Biochemist: The target is an anti-sigma factor antagonist from Streptomyces.

Target sequence: MHSRSGKASPGIEVDTRGDRAVVRPYGEMDVARAEAFRQAVFEALAGEPRVTDVVVDLQHLAFCDSSGLNVLLNARTAVAATGQNLYLAAPREQFLRLLELTGSQDLFTIEPAPPF

Starting binder: SREERKELIKGFEELLKKAGENPKLEQLLEFLKRMFKKFKRLVKRGESISALKRILKIMQIPYEQQEEEANQ

Predicted structure:
Amino acid sequence: MHSRSGKASPGIEVDTRGDRAVVRPYGEMDVARAEAFRQAVFEALAGEPRVTDVVVDLQHLAFCDSSGLNVLLNARTAVAATGQNLYLAAPREQFLRLLELTGSQDLFTIEPAPPF
Amino acid sequence: SREERKELIKGFEELLKKAGENPKLEQLLEFLKRMFKKFKRLVKRGESISALKRILKIMQIPYEQQEEEANQ
């Protein structure tokens, strides 16, 4: 059964299939968009039926600053509290440099390929 | 039970009150209000107590972190 993708806000898609929710931001993630990003991620975590995994698909995210990273750090805390899992998929070079700059490379489970 | 569901609704209402006391949390409050509408629908549909507890726990996390940041 194929899930339909939905839009949580301009430039953020959410696609839930089975027990996995994919949050897919596009373009540039900055302070103006960080709250919408947080809402999409936390709404996916809080969804019913419960998903086991939330995957943040970074393949289309050309730029991310510390405000976007803070959203992911908050989500990491949430999955630790609920026993759900958080994965980051297909990060682009700029995002990987942000992780290196902030010393955050080892905080996330990163998959090189997009989730689907 | 009906009593546990009432306690969960009151717990979410307390979260909304706390978020509303801090004007720096306006965007979070708007989000929490939308999630509360969904939460109430789940309660009316008979969603399990464990699922409702999980949802409320998730919604408290961004409040706790943003409240901590606002006080620094």

Structural biologist: All structures and effects on binding here come from computation, and none is measured.

Biochemist: What does F36H+K57L do? Binder F36, in helix 2, has no steady target contact, and K57, in helix 3, rests on the target's A81.

Structural biologist: The pair is predicted to stabilize the complex and becomes the template. H36 makes no lasting contact either, while L57 keeps A81. Leucine may suit that small nonpolar side chain better than lysine does, but the two edits are not tested apart.

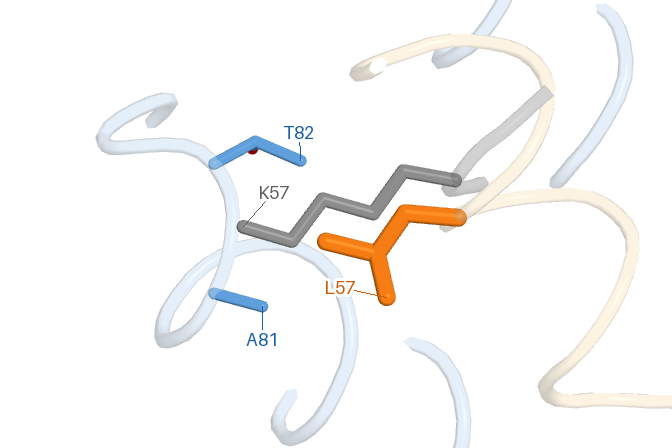
K57L beside target A81 and T82, with the old side chain gray, the new one orange and target residues blue. Each close-up shows one of several predicted models, with close polar atoms joined by dashes; only those that persist from model to model count as bonds in the text.

Biochemist: And R34K+M59L? Binder R34, in helix 2, forms a salt bridge with target E43, and M59, in helix 3, lies against target F42.

Structural biologist: This is predicted to be very harmful, so the template stays. No reliable binding pose emerges. Both edits are conservative, but lysine lacks arginine's broad hydrogen-bonding head and leucine is branched where methionine is flexible. Either difference could matter.

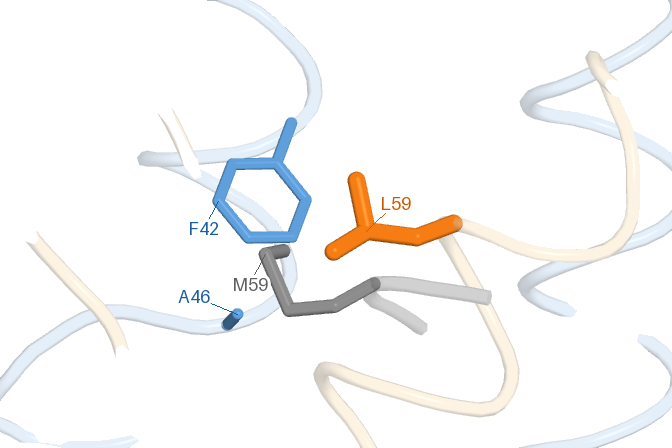
M59L with target F42 and A46.

Biochemist: What about R45W+R54H? Binder R45, in helix 2, has no persistent target partner. R54, in helix 3, hydrogen-bonds to the target's L45 backbone and Q84, and leans on its T82 and similarly charged R50.

Structural biologist: The variant is predicted to destabilize the complex severely and is dropped. It cannot be placed on the target with confidence. Histidine may be too short to reach arginine's partners, though the tryptophan could also be responsible.

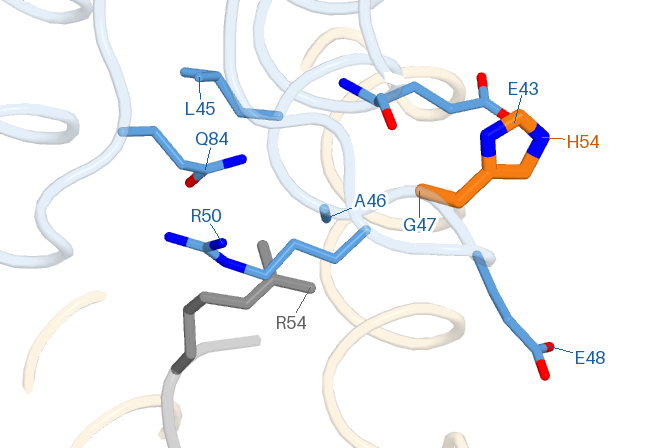
R54H laid onto the template's pose, near target L45, R50 and Q84.

Biochemist: How does R34T fare alone, at the binder arginine that pairs with target E43?

Structural biologist: It is predicted to be strongly harmful and is not kept. Threonine only grazes target Q39, and the salt bridge is gone. Binder I61 also leaves target F42. Since this is a single edit, it suggests that a long, positive side chain at 34 helps hold the binder in place.

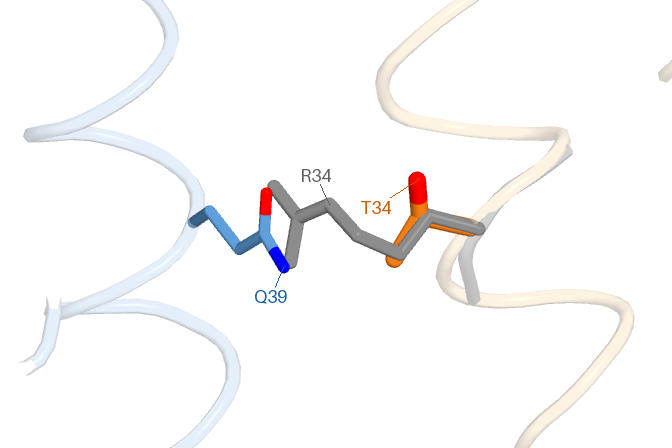
R34T near target Q39, with the old binder laid onto the new pose.

Biochemist: Take F31I+M59L. Binder F31, in helix 2, covers target Q39 and F42, and M59 touches that same phenylalanine.

Structural biologist: A large destabilization is predicted, and the template is unchanged. The binder docks differently, with I31 on target L73 and T102, and L59 making a backbone hydrogen bond to target S66. Altering two neighbours of target F42 together probably spoils the fit around its ring.

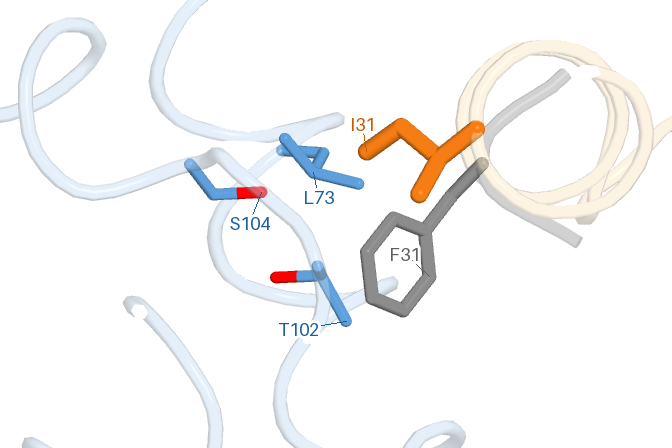
F31I near target L73, T102 and S104, with the old binder laid onto the new pose.

Biochemist: And R54K+I58E? Binder R54 hydrogen-bonds to the target's L45 backbone and Q84, while I58, a turn along helix 3, nestles among target F42, L45, A46 and T82.

Structural biologist: These edits are predicted to be very harmful and are discarded. No convincing pose remains. Burying glutamate in a largely nonpolar patch would cost it its water without supplying a countercharge. That is the likelier cause, although lysine at 54 may contribute.

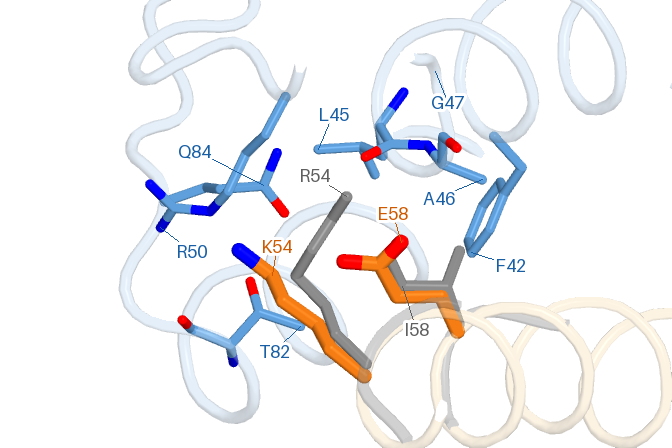
R54K+I58E laid onto the template's pose, near target F42, L45, A46, T82 and Q84.

Biochemist: What happens with L42K+E47D? Binder L42, in helix 2, touches target E48, and binder E47, in the following loop, sits near that same negative charge.

Structural biologist: The pair is predicted to destabilize the complex greatly, so neither edit stays. K42 forms no steady contact, despite the chance of a salt bridge, and D47 still faces a like charge. Binder R34 also loses its bridge to target E43. The variant seems to give up packing without relieving the repulsion.

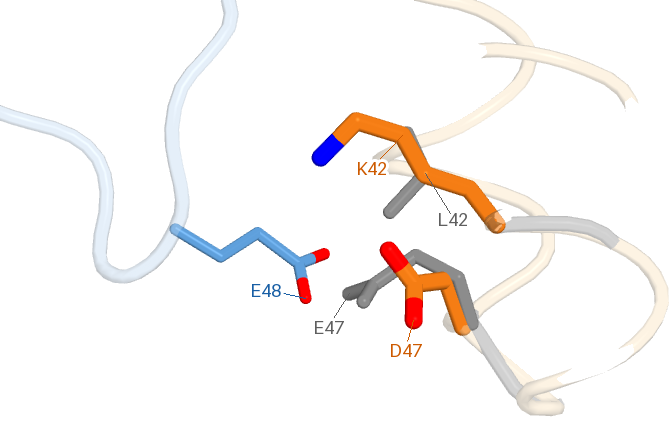
L42K+E47D near target E48, with the old binder laid onto the new pose.

Biochemist: Consider Q27L+Q66E. Both binder glutamines meet target E35: Q27 packs against it from helix 2, and Q66 hydrogen-bonds to it from helix 3.

Structural biologist: The prediction is that this is harmful, and the template stands. L27 stays on E35, while E66 gains a salt bridge to target R38 and a hydrogen bond to target N70. However, the binder's R34 bridge to E43 disappears, along with packing by its L42 and I61. Those losses may outweigh the gains.

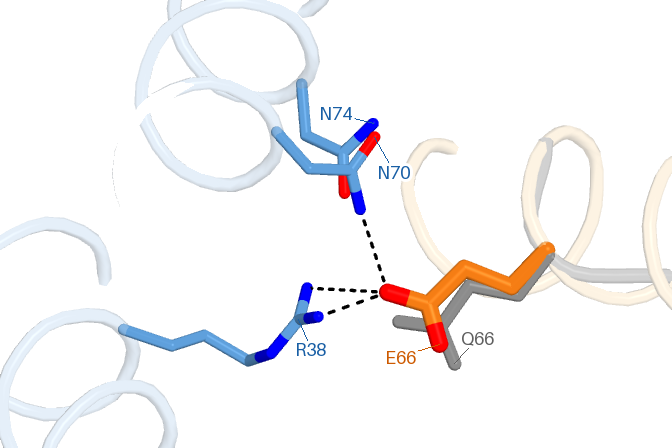
Q66E with target R38, N70 and N74, the old binder laid onto the new pose.

Biochemist: What of P62Y? This binder proline sits in helix 3, against target R38 and F42.

Structural biologist: Tyrosine is predicted to be helpful, and this variant becomes the template. Y62 keeps both contacts, adds target Q39 and hydrogen-bonds to target E35, though binder F31 and M59 slip off target F42. The larger side chain probably covers the target helix better. Removing proline, which lacks a backbone NH, may also steady the binder's helix.

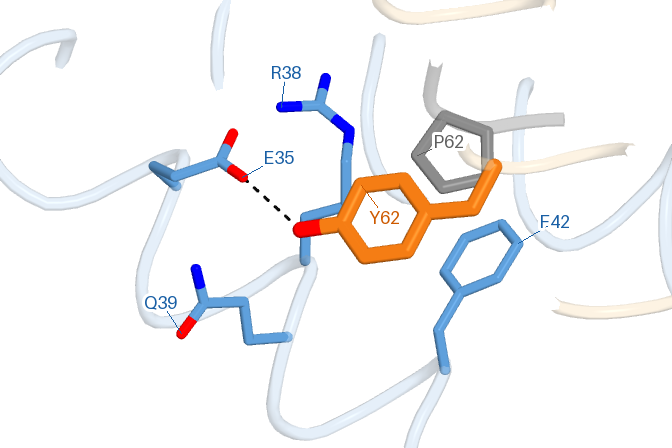
P62Y with target E35, R38, Q39 and F42.

Biochemist: And L42M+E69R? Binder L42 rests on target E48, and E69, in helix 3, hydrogen-bonds to target N70 and N74.

Structural biologist: They are predicted to be harmless but bring no clear gain, so the template remains. M42 keeps the E48 contact. R69 trades the asparagines for a salt bridge to target E35, but also presses against the positive target R38. Attraction and repulsion may roughly cancel.

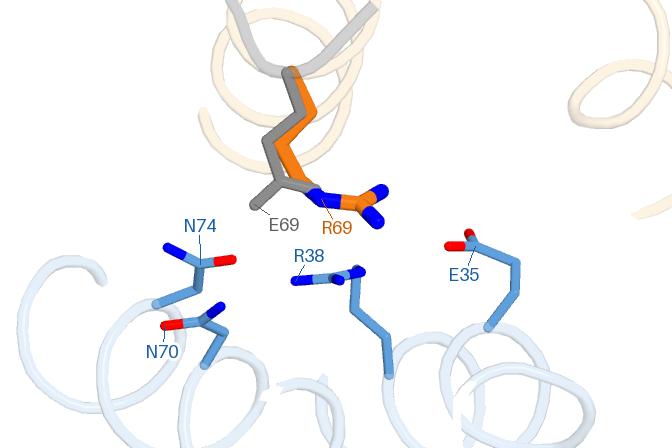
E69R with target E35, R38, N70 and N74.

Biochemist: Does R2E matter? Binder R2 is in helix 1 and makes no steady contact with the target.

Structural biologist: It is predicted to be neutral and is not adopted. E2 has no target partner either, which probably explains why the charge reversal is tolerated. A hydrogen bond appears between binder Q66 and target E35, without shifting the outcome.

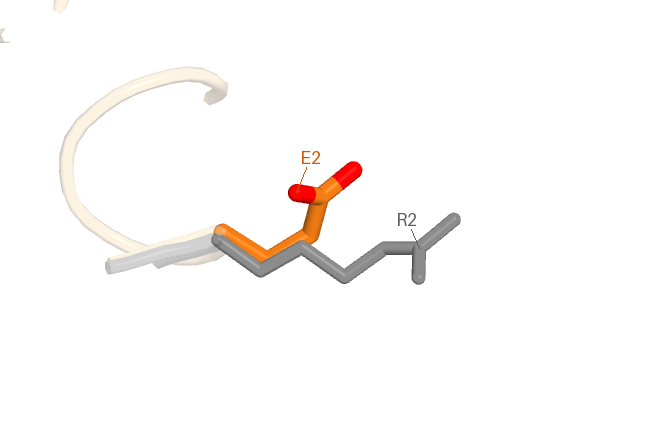
R2E, with no target residue close enough to draw.

Biochemist: How about L42F+Q66M? Binder L42 touches target E48, and in this template Q66 lies along target R38.

Structural biologist: Together they are predicted to stabilize the complex, giving a new template. The binder's F42 settles on target G47 and P49, and M66 stays on R38. Binder F31 regains target F42, and binder E47 no longer crowds target E48, although R54 loses two backbone hydrogen bonds. An aromatic ring suits the exposed surfaces of glycine and proline, and methionine suits arginine's aliphatic stem, so either edit could be helping.

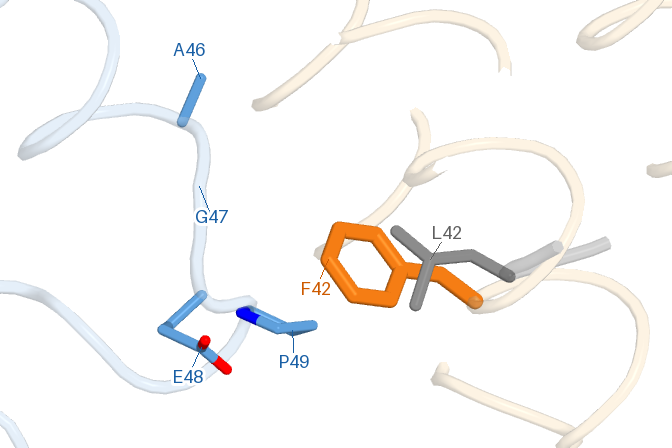
L42F with target A46, G47, E48 and P49.

Biochemist: What about K38W+Y62W? Binder K38, in helix 2, forms a salt bridge with target E43, and Y62 spans target R38, Q39 and F42.

Structural biologist: This is predicted to be highly harmful and is set aside. The pose shifts. W38 touches target A46 and hydrogen-bonds to E43, while W62 leaves Q39 for target N74. Binder R34 loses its bridge too, so both charge pairings with E43 are gone. That loss, or the bulk of two tryptophans, could explain the result.

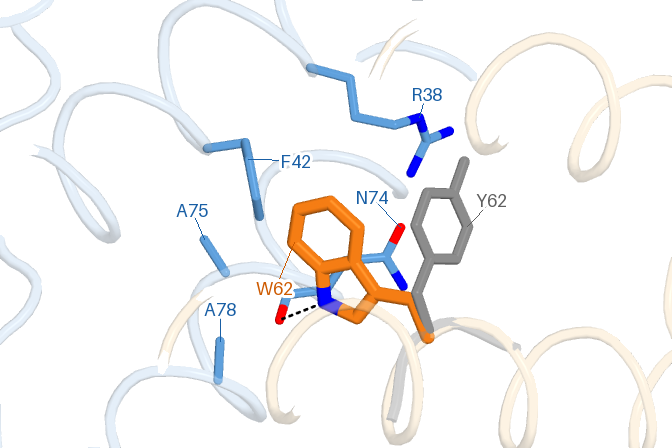
Y62W with target R38, F42 and N74, the old binder laid onto the new pose.

Biochemist: And I55T+Y62V? Binder I55, in helix 3, packs against target A46 and P49, while Y62 covers target R38, Q39 and F42.

Structural biologist: The pair is predicted to destabilize the complex, so the template holds. T55 merely brushes A46, and V62 keeps R38 and F42 but not Q39. Less nonpolar packing is a plausible cause, and both residues are also less inclined to form helices than leucine or alanine.

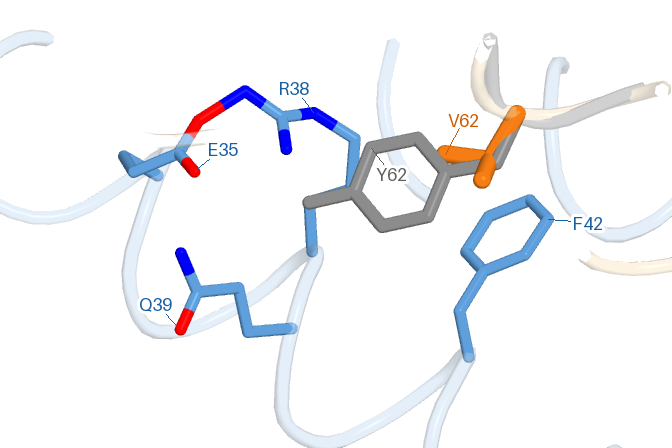
Y62V with target E35, R38, Q39 and F42.

Biochemist: What does Y62L do by itself, replacing the binder tyrosine on those three target residues?

Structural biologist: It is predicted to be harmless, with no real gain, and tyrosine stays. L62 holds target R38 and F42 without Q39, while binder E69 moves from target E35 to a hydrogen bond with N74. In this template, then, neither the ring nor the Q39 contact appears essential. That also casts some suspicion on T55 in the previous variant, though valine is not leucine.

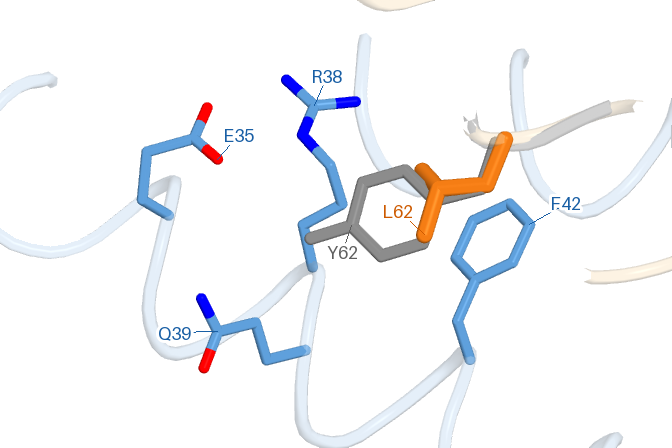
Y62L with target E35, R38, Q39 and F42.

Biochemist: Take F42W+L57K. The binder's F42 rests on target G47 and P49, and L57 on target A81 and T82.

Structural biologist: The predicted effect is strongly destabilizing, and both edits are rejected. W42 keeps its partners and adds target E48. K57 retains only T82, and binder M35 loses target E43. Losing leucine fits the earlier gain with F36H+K57L, but these modest contact changes do not explain so large a drop, and tryptophan may share the blame.

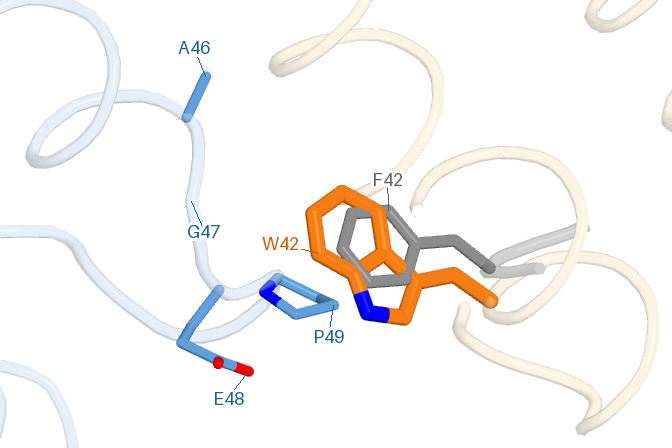
F42W with target A46, G47, E48 and P49.

Biochemist: And K38R, at the binder lysine that pairs with target E43?

Structural biologist: It is predicted to make little difference, so lysine stays. The binder's new arginine preserves the salt bridge and packs against E43, while binder M35 loses that contact. Either long, positive side chain seems to serve here.

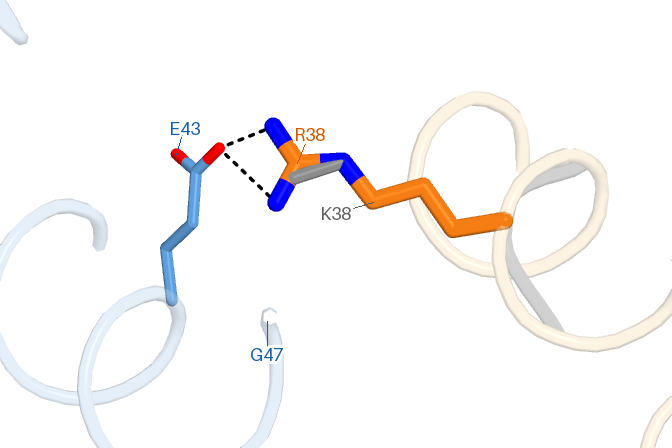
K38R with target E43 and G47.

Biochemist: What happens with I61W+Y62F? In helix 3, binder I61 touches target A78, and Y62 lies over target R38, Q39 and F42.

Structural biologist: This is predicted to be very harmful and is not carried forward. F62 keeps all three partners, and W61 spreads over target F42, N74, T77 and A78. Yet binder F31 loses target F42, M35 loses target A46, and the binder's F42 loses target G47. Since leucine at 62 is tolerated, the missing hydroxyl is an unlikely cause. More plausibly, the tryptophan pushes helix 2 out of position.

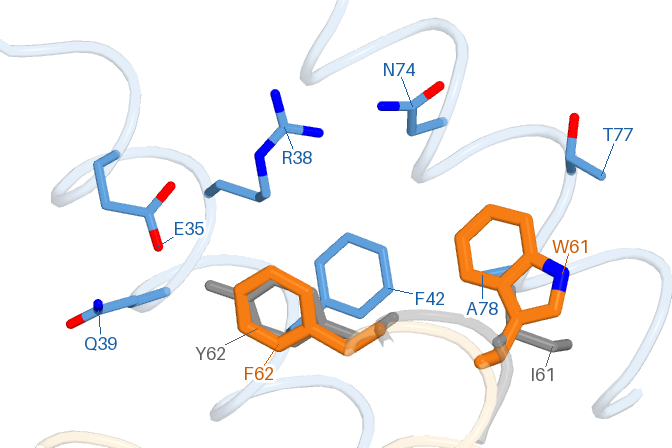
I61W+Y62F with target R38, Q39, F42, N74, T77 and A78.

Biochemist: Which design comes out best overall?

Structural biologist: The template carrying F36H+L42F+K57L+P62Y+Q66M. Its modelled interface is confident, and it is predicted to form a far more stable complex than the starting binder.

Final binder: SREERKELIKGFEELLKKAGENPKLEQLLEFLKRMHKKFKRFVKRGESISALKRILLIMQIYYEQMEEEANQ

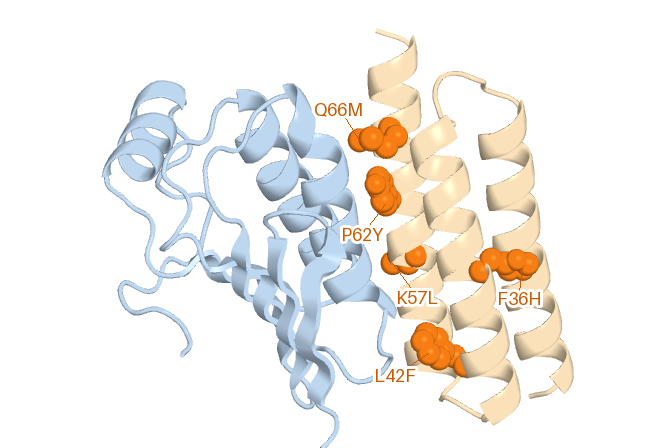
The whole final complex, with the target pale blue, the binder pale orange and side chains that differ from the start as orange spheres.

Biochemist: So what does this target want from a binder?

Structural biologist: The predictions favor a nonpolar core built from helices 2 and 3. Binder F31, I58 and Y62 surround target F42, with I58 also reaching target L45, A46 and T82. Position 62 does better with tyrosine than proline, and leucine serves about as well in the later template. Around this core, the favored design puts I55 and its own F42 on target P49, L57 on A81 and T82, I61 on A78, and M66 on R38. Support for those outer choices comes from paired edits, so their individual worth is uncertain.

The predictions also favor positive charge facing target E43: arginine at binder position 34, and lysine or arginine at 38. Binder R54 is best retained beside target T82 and Q84, though it is never changed alone.

They disfavor threonine at 34 and variants that put charge at 42 or 58, or that trim the packing at 31 or 55. Every variant that introduces tryptophan is also predicted to be harmful, always alongside a second edit. Extra contacts tend not to pay when they displace the existing packing or the salt bridges to target E43.